# Mutating a minibinder against a bacterial DUF1801 protein

The target was a bacterial DUF1801 domain-containing protein. Its binding site spanned strands, loops and a helical patch, mixing tyrosines and methionines with polar and positively charged side chains.

Target sequence: MDNPEEIFHHLREILFPYKNGMVVATDNTENFYLNTHHVMKNKKPMYFGSVKINKRYVSFHLMPVYVFPELLEGISPELKKRMQGKSCFNFKATDEKLFQELKALTHAGYEKYQEADYL

Starting 64-residue minibinder: DNELMTKEEIINQLQPFAPMLTDKEQKKMMKIINSYKGSPPSAERVRDQVYSIVKKRIDLDKSQ

Predicted starting complex, target first:
């Protein structure tokens, strides 16, 4: 893995603009985790997304693509190759094109949450 | 497979769902994760079972 702190910084910057309308559950040098203000019927908060440094990669989790899997229909094959599971994107290096695509996907996920009243 | 998932890696992938789950659901999730046997088929089974808990939670929230 290349410089994990640099990868984390770039990915965190994708999520960071959304913090103003959300709840920051974790914010440290290795983990940034956002919930929305929506409280589910089980009294737990709705998850939006997170970024975390792991041993072999930096993970970007985007819950909207799990809740609304149609968001994935237009993503590039290259971004899809970074997926593990249904909502997590793993990176071992910075990739400006993929990060810009992920930024657009994150915005689309935010709009789907807003439309569904999950914010 | 080229790089087998460690138990730590499967925890890191799935634990972000924990805050949206009840204590009972979290205990079930951890029991599933602890059944991981270190192989790609076991990782897929563990993920599918945890995702099933998460999907059920989301569906219950939508149905009201």
């Amino acid at each position: 893995m290349d410089n994990p702190e640099e990868i984390f910084h770039h990915l965190r910057e994708i999520l960071f603009p959304y913090k103003n309308g959300m709840v920051v559950a974790t914010d440290n040098t290795e983990n940034f985790y956002l919930n929305t203000h929506h409280v589910m019927k089980n009294k737990k908060p709705m998850y939006f997304g997170s970024v975390k440094i792991n041993k072999r990669y930096v993970s970007f989790h985007l819950m909207p693509v799990y809740v609304f899997p149609e968001l994935l229909e237009g993503i590039s094959p290259e971004l899809k190759k970074r997926m593990q599971g249904k909502s997590c994107f793993n990176f071992k290096a910075t990739d400006e094109k993929l990060f810009q695509e992920l930024k657009a996907l994150t915005h689309a996920g935010y709009e789907k949450y807003q439309e569904a009243d999950y914010l | 497979d080229n790089e087998l998932m460690t138990k730590e890696e499967i925890i890191n992938q799935l634990q972000p769902f924990a805050p949206m789950l009840t204590d009972k659901e979290q205990k079930k999730m951890m029991k599933i994760i602890n059944s991981y046997k270190g192989s790609p088929p076991s990782a897929e089974r563990v993920r599918d079972q945890v995702y099933s808990i998460v999907k059920k939670r989301i569906d219950l929230d939508k149905s009201q």

The binder met this site mainly through helices 1 and 3 and nearby loops. All structures and binding effects here were computed, not measured. Each variant was built on the current lead, the best design up to that point, and mutations always refer to the binder.

## N12L and D61A

N12 in helix 1 hydrogen-bonded to target N54. D61 in helix 3 hydrogen-bonded to target H38 and K41 and lay against M40. With leucine and alanine in their places, predicted binding was far weaker.

L12 rested on target K52 and N54, while A61 only grazed the surface. Losing hydrogen bonds at both positions probably hurt, though the two effects were not separated.

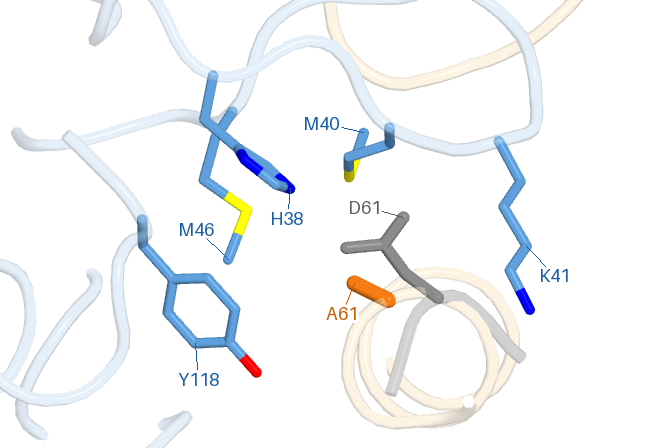
D61A near target H38, M40 and K41, with the old side chain gray, the new one orange and target residues blue. Each close-up shows one of several predicted models, with close polar atoms joined by dashes; only those that persist from model to model count as bonds in the text.

## P16L

P16 in helix 1 sat against target Y47 and H61, with a backbone hydrogen bond to Y33. Leucine made the modelled interaction weaker.

L16 kept that bond and touched target Y33 and H61, but binder V54 and K55 lost their contacts with target Y66. The larger side chain may have shifted how the binder sat.

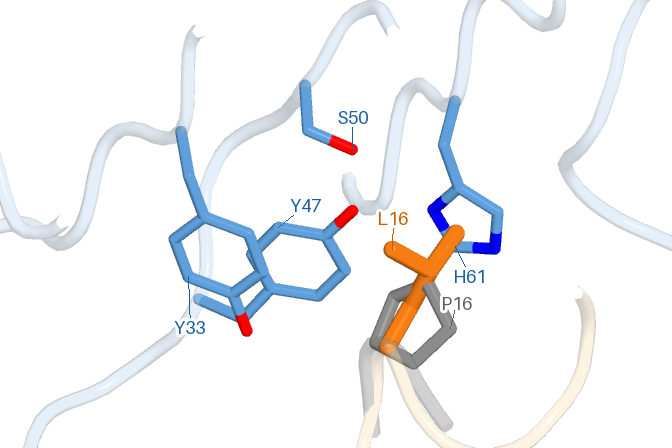
P16L among target Y33, Y47, S50 and H61.

## F17Y and Q64S

F17 in helix 1 nestled against target Y47 and M63, and the C-terminal Q64 touched target K41. Mutating both left predicted binding about the same.

Y17 preserved the ring's contacts and added a hydrogen bond to target S87, while S64 had no stable partner. The new bond may only have repaid the cost of taking the hydroxyl out of water.

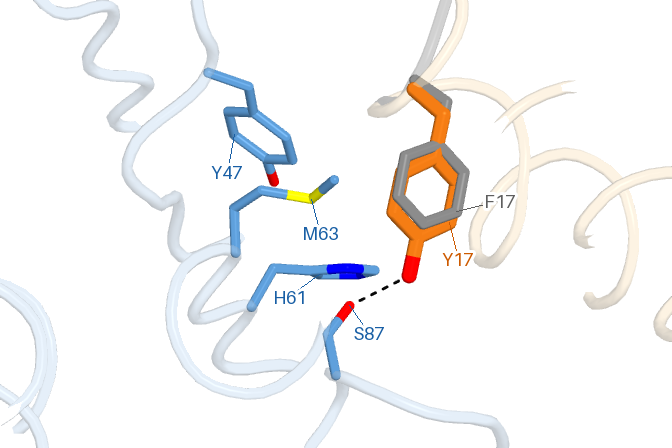
F17Y beside target Y47, H61, M63 and S87.

## E3G and P16L

E3, in the N-terminal loop, formed salt bridges with target R56 and K92. It became glycine, while leucine again replaced the proline beside target Y47 and H61. Predicted binding was weaker.

G3 made no lasting contact. L16 retained target Y47 this time, yet the same helix 3 contacts with target Y66 disappeared, suggesting that P16L was enough to explain the decline.

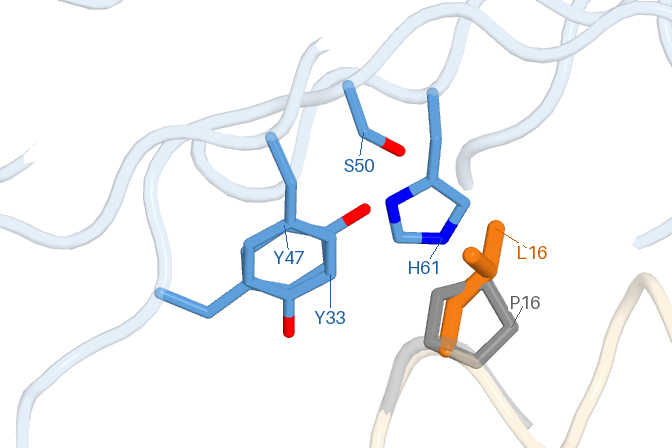
P16L with target Y33, Y47, S50 and H61.

## L21D

L21, in the loop after helix 1, only brushed target N42 and K44. With aspartate there, the modelled interaction got much weaker.

D21 brushed the same residues, so direct contacts did not explain the drop. Leucine may have supported the binder's own hydrophobic packing, where a charge would be costly.

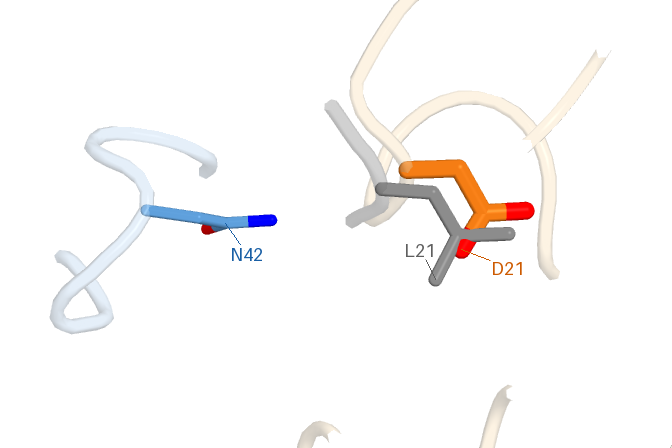
L21D near target N42.

## N2D

N2, near the N-terminus, had no consistent target contact. Giving it a negative charge made little difference to predicted binding. D2 just grazed target Q84 and probably stayed mostly in solvent.

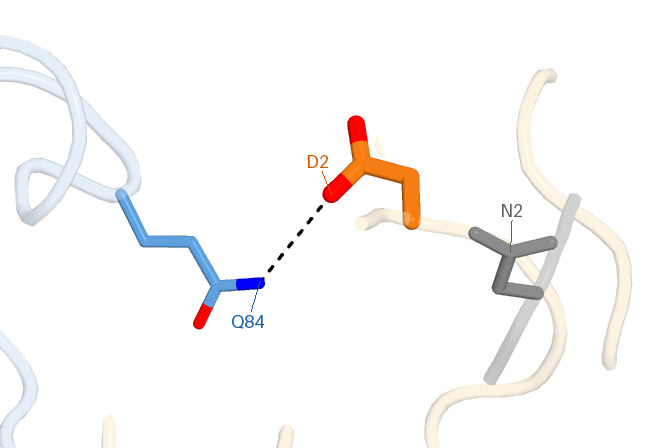
N2D near target Q84, with the old binder overlaid on the new pose.

## K62W and Q64Y

K62, at the end of helix 3, leaned on target Y118, and Q64 on target K41. Aromatic residues at both positions weakened the modelled interaction.

W62 reached target F68 as well as Y118, but Y64 found no steady partner, and binder L4 lost its backbone bond to target R56. The added ring contact apparently could not offset the other changes.

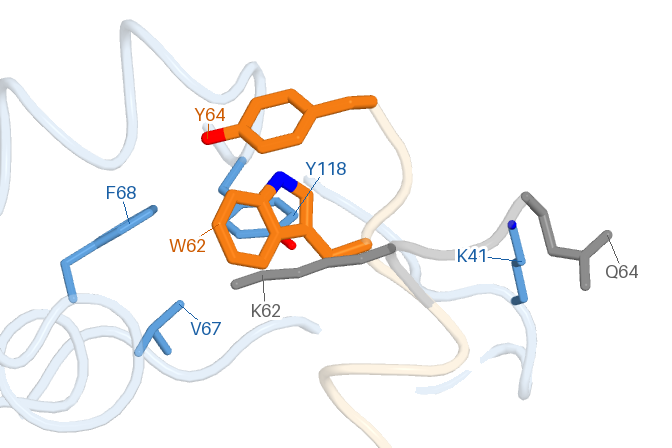
K62W and Q64Y near target K41, V67, F68 and Y118.

## T22H

T22, in the loop after helix 1, rested against target N42. Predicted binding was essentially unchanged with histidine. H22 only skimmed target N42 and K44, suggesting that this edge contact contributed little.

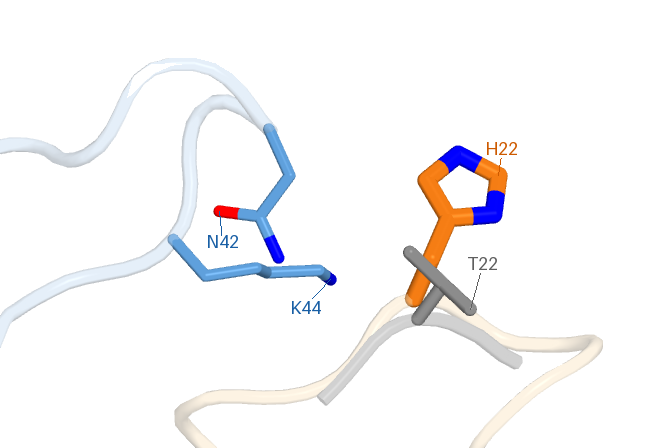
T22H beside target N42 and K44.

## K55R

K55 in helix 3 hydrogen-bonded to target Y66 through its own backbone. With arginine, the modelled interaction got stronger, and this variant replaced the starting design as the current lead.

R55 kept that bond, added one to the backbone of target Y66 and packed against that residue. Its flat guanidinium group, with several hydrogen-bond donors, likely suited this spot better than lysine's amine.

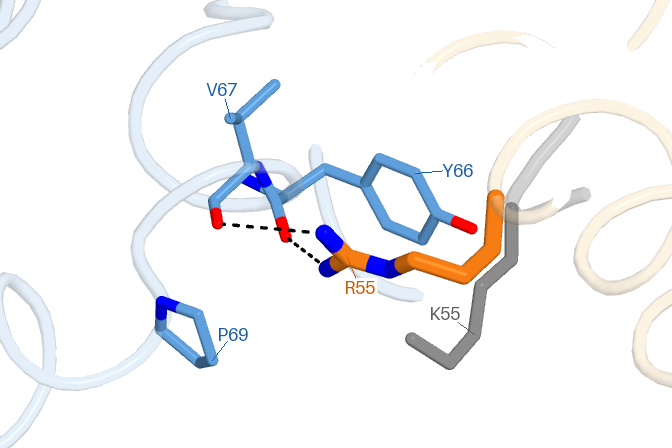
K55R beside target Y66, V67 and P69.

## N2D on the K55R background

N2 still had no regular target partner in the current lead. Aspartate left predicted binding about level. D2 was equally unengaged, so its charge presumably had nothing to pair with.

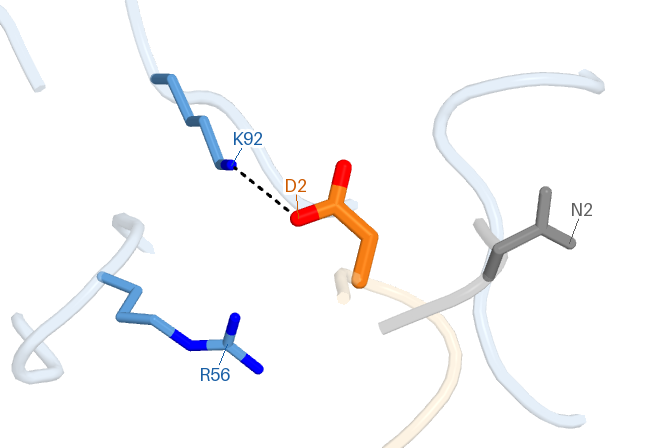
N2D near target R56 and K92, with the old binder overlaid on the new pose.

## E3A

In the current lead, loop residue E3 formed a salt bridge with target R56. Trimming it to alanine hardly altered the modelled interaction.

A3 held no contact, and binder Q64 lost a backbone bond to target K41. Exposed salt bridges often contribute little because water competes for both charges, which may have applied here.

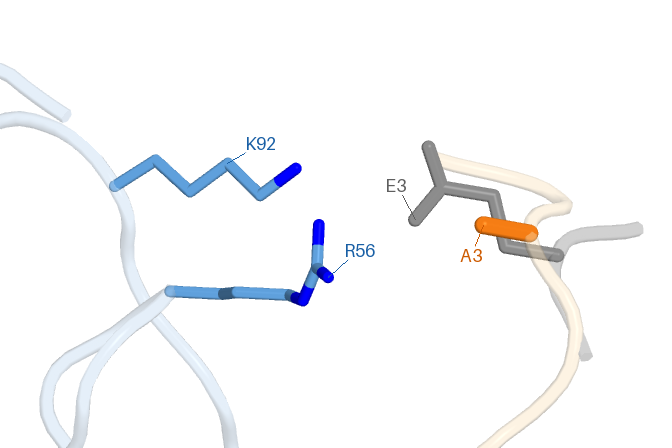
E3A near target R56 and K92.

## Q13H and I58L

Q13 in helix 1 touched target Q84 and hydrogen-bonded to its backbone, while I58 in helix 3 lay against target Y66 and V67. Predicted binding was stronger with the two mutations, and both joined K55R in the current lead.

H13 gave up the hydrogen bond but contacted target Q84 and C88. L58 settled against target M46 and Y66, and binder N12 gained contact with target K52. The histidine ring or leucine's different branching may have improved the fit, but neither was tested alone.

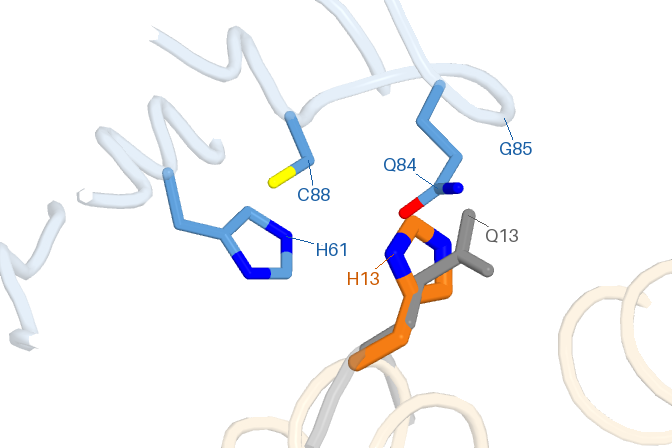
Q13H among target H61, Q84, G85 and C88.

## N2D on the Q13H, K55R, I58L background

N2 remained free of stable target contacts. Swapping in aspartate again had no clear effect on predicted binding. D2 found no partner either, consistent with a loose terminus.

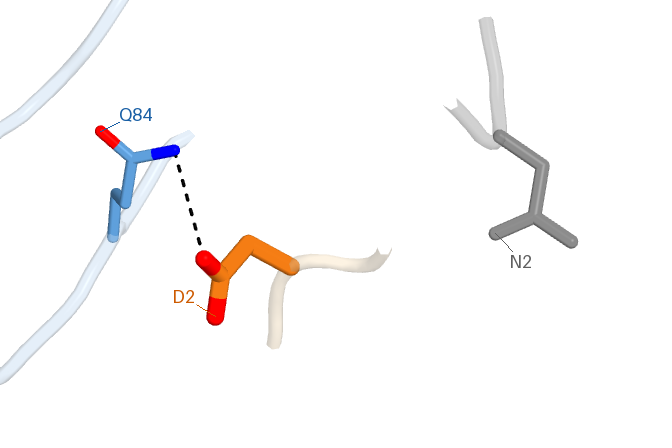
N2D and target Q84, with the old binder superimposed on the new pose.

## N2D and M5Q

This variant changed the unengaged N2 along with M5, a residue in the same loop that lay against target Q84. The modelled interaction stayed about as strong.

D2 remained free, Q5 touched and hydrogen-bonded to target Q84, and binder E3 regained its salt bridge with target K92. These polar contacts probably just replaced interactions with water.

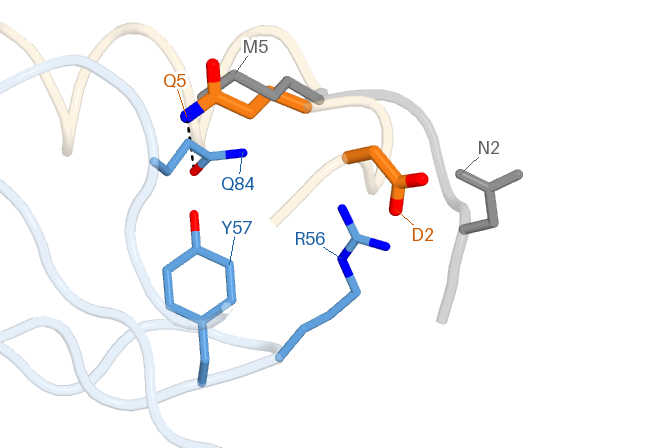
M5Q and N2D near target R56, Y57 and Q84.

## N12Q and S63L

N12 touched target K52 and N54 and hydrogen-bonded to the latter. S63, in the C-terminal tail, made a backbone hydrogen bond to target K41. Predicted binding barely moved when both were mutated.

Q12 kept the packing without the hydrogen bond. L63 retained its bond, as might be expected for one made by the backbone.

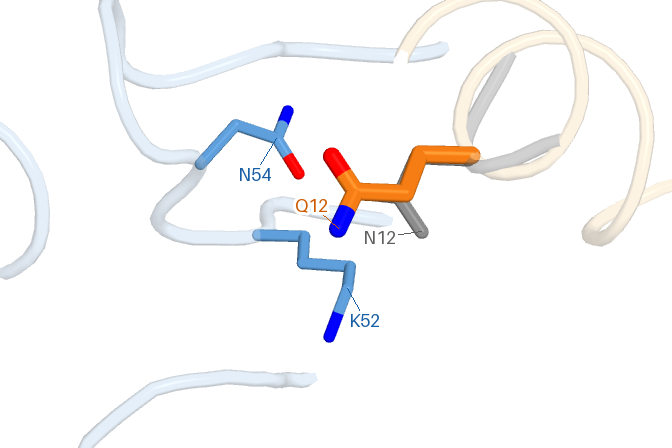
N12Q beside target K52 and N54.

## V54I

V54 in helix 3 sat against target Y66. Isoleucine gave similar predicted binding. I54 touched the same tyrosine, and binder Q64 regained a backbone bond to target K41. The extra carbon seemed to fit without adding useful contact.

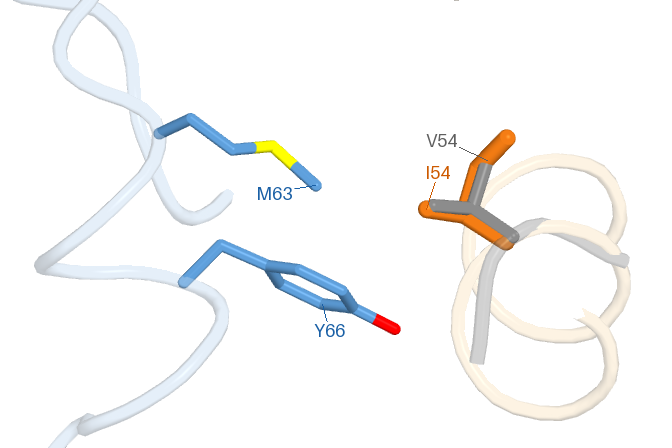
V54I beside target M63 and Y66.

## M5Q

M5, which rested on target Q84, was now mutated alone. The modelled interaction was neither clearly stronger nor weaker.

Q5 touched and hydrogen-bonded to target R56, and binder N2 gained bonds to target R82, Q84 and N90. Binder L4 lost its bond to target R56, and E9 its contact with target Y57. The loop apparently had several comparable arrangements.

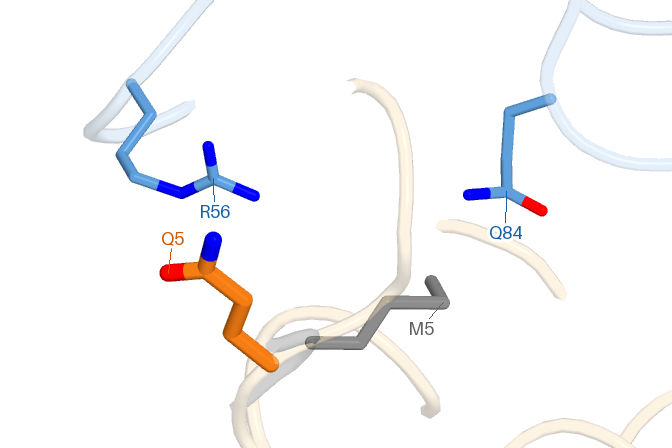
M5Q near target R56 and Q84.

## R47K

R47 in helix 3 made only glancing contact with target G85. Lysine left predicted binding much as it was. K47 skimmed target Q84 and G85, and a swap that kept the charge probably mattered little at the rim.

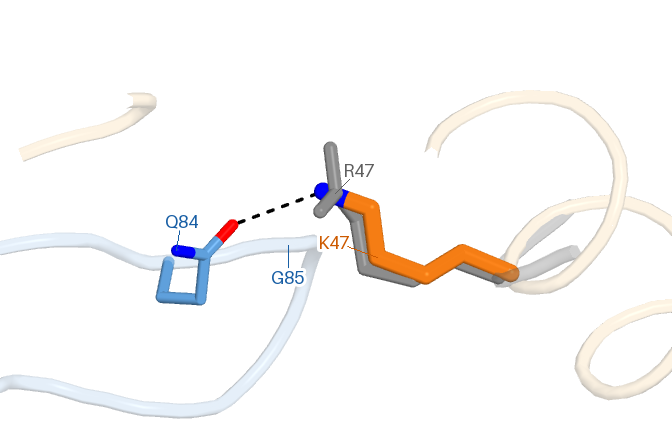
R47K near target Q84 and G85.

## N12Q

N12, against target K52 and hydrogen-bonded to N54, was lengthened to glutamine on its own. No real change in predicted binding followed.

Q12 again touched both residues without the hydrogen bond. That bond therefore looked dispensable, hinting that the earlier N12L and D61A result came from losing D61 or from placing leucine among polar neighbors.

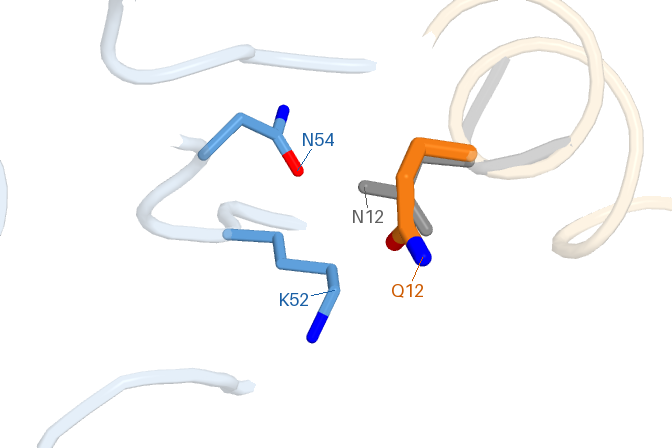
N12Q with target K52 and N54.

## Q13H, K55R and I58L together

The best design carried Q13H, K55R and I58L. Its predicted binding was far stronger than that of the starting design, and its interface was modelled with confidence.

Final sequence: DNELMTKEEIINHLQPFAPMLTDKEQKKMMKIINSYKGSPPSAERVRDQVYSIVRKRLDLDKSQ

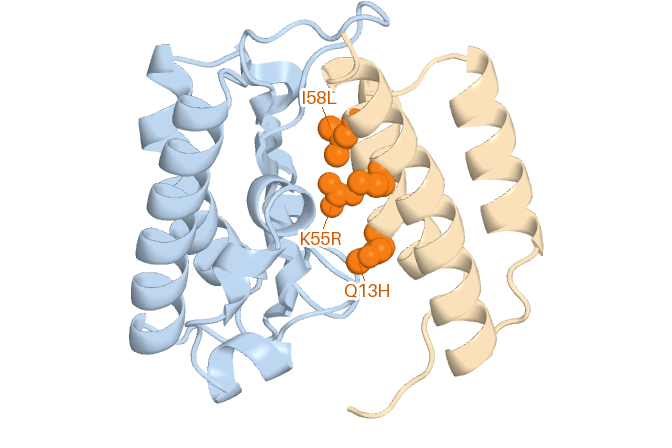
The final complex, with the target pale blue, the binder pale orange and the side chains changed by Q13H, K55R and I58L as orange spheres.

## What this target wants from a binder

The predictions favored surrounding target Y66 with helix 3 residues: aromatic Y51, valine or isoleucine at 54, and an arginine at 55 that both packed and reached the target backbone. Leucine at 58, against target M46 and Y66, was favored as a pair with histidine at 13, against target Q84 and C88.

On helix 1, the models preferred compact proline to leucine at 16 and accepted phenylalanine or tyrosine at 17, beside target Y47 and M63. Binder M20 covered the same patch and E9 paired with target R56, although these two, like Y51, were never varied. A polar amide at 12 and aspartate at 61, bonded to target H38 and K41, looked worth keeping.

The predictions argued against aspartate at 21, the N12L and D61A combination, and paired bulky aromatics at 62 and 64. Extra polar contacts from the binder's N-terminal loop brought no clear predicted gain.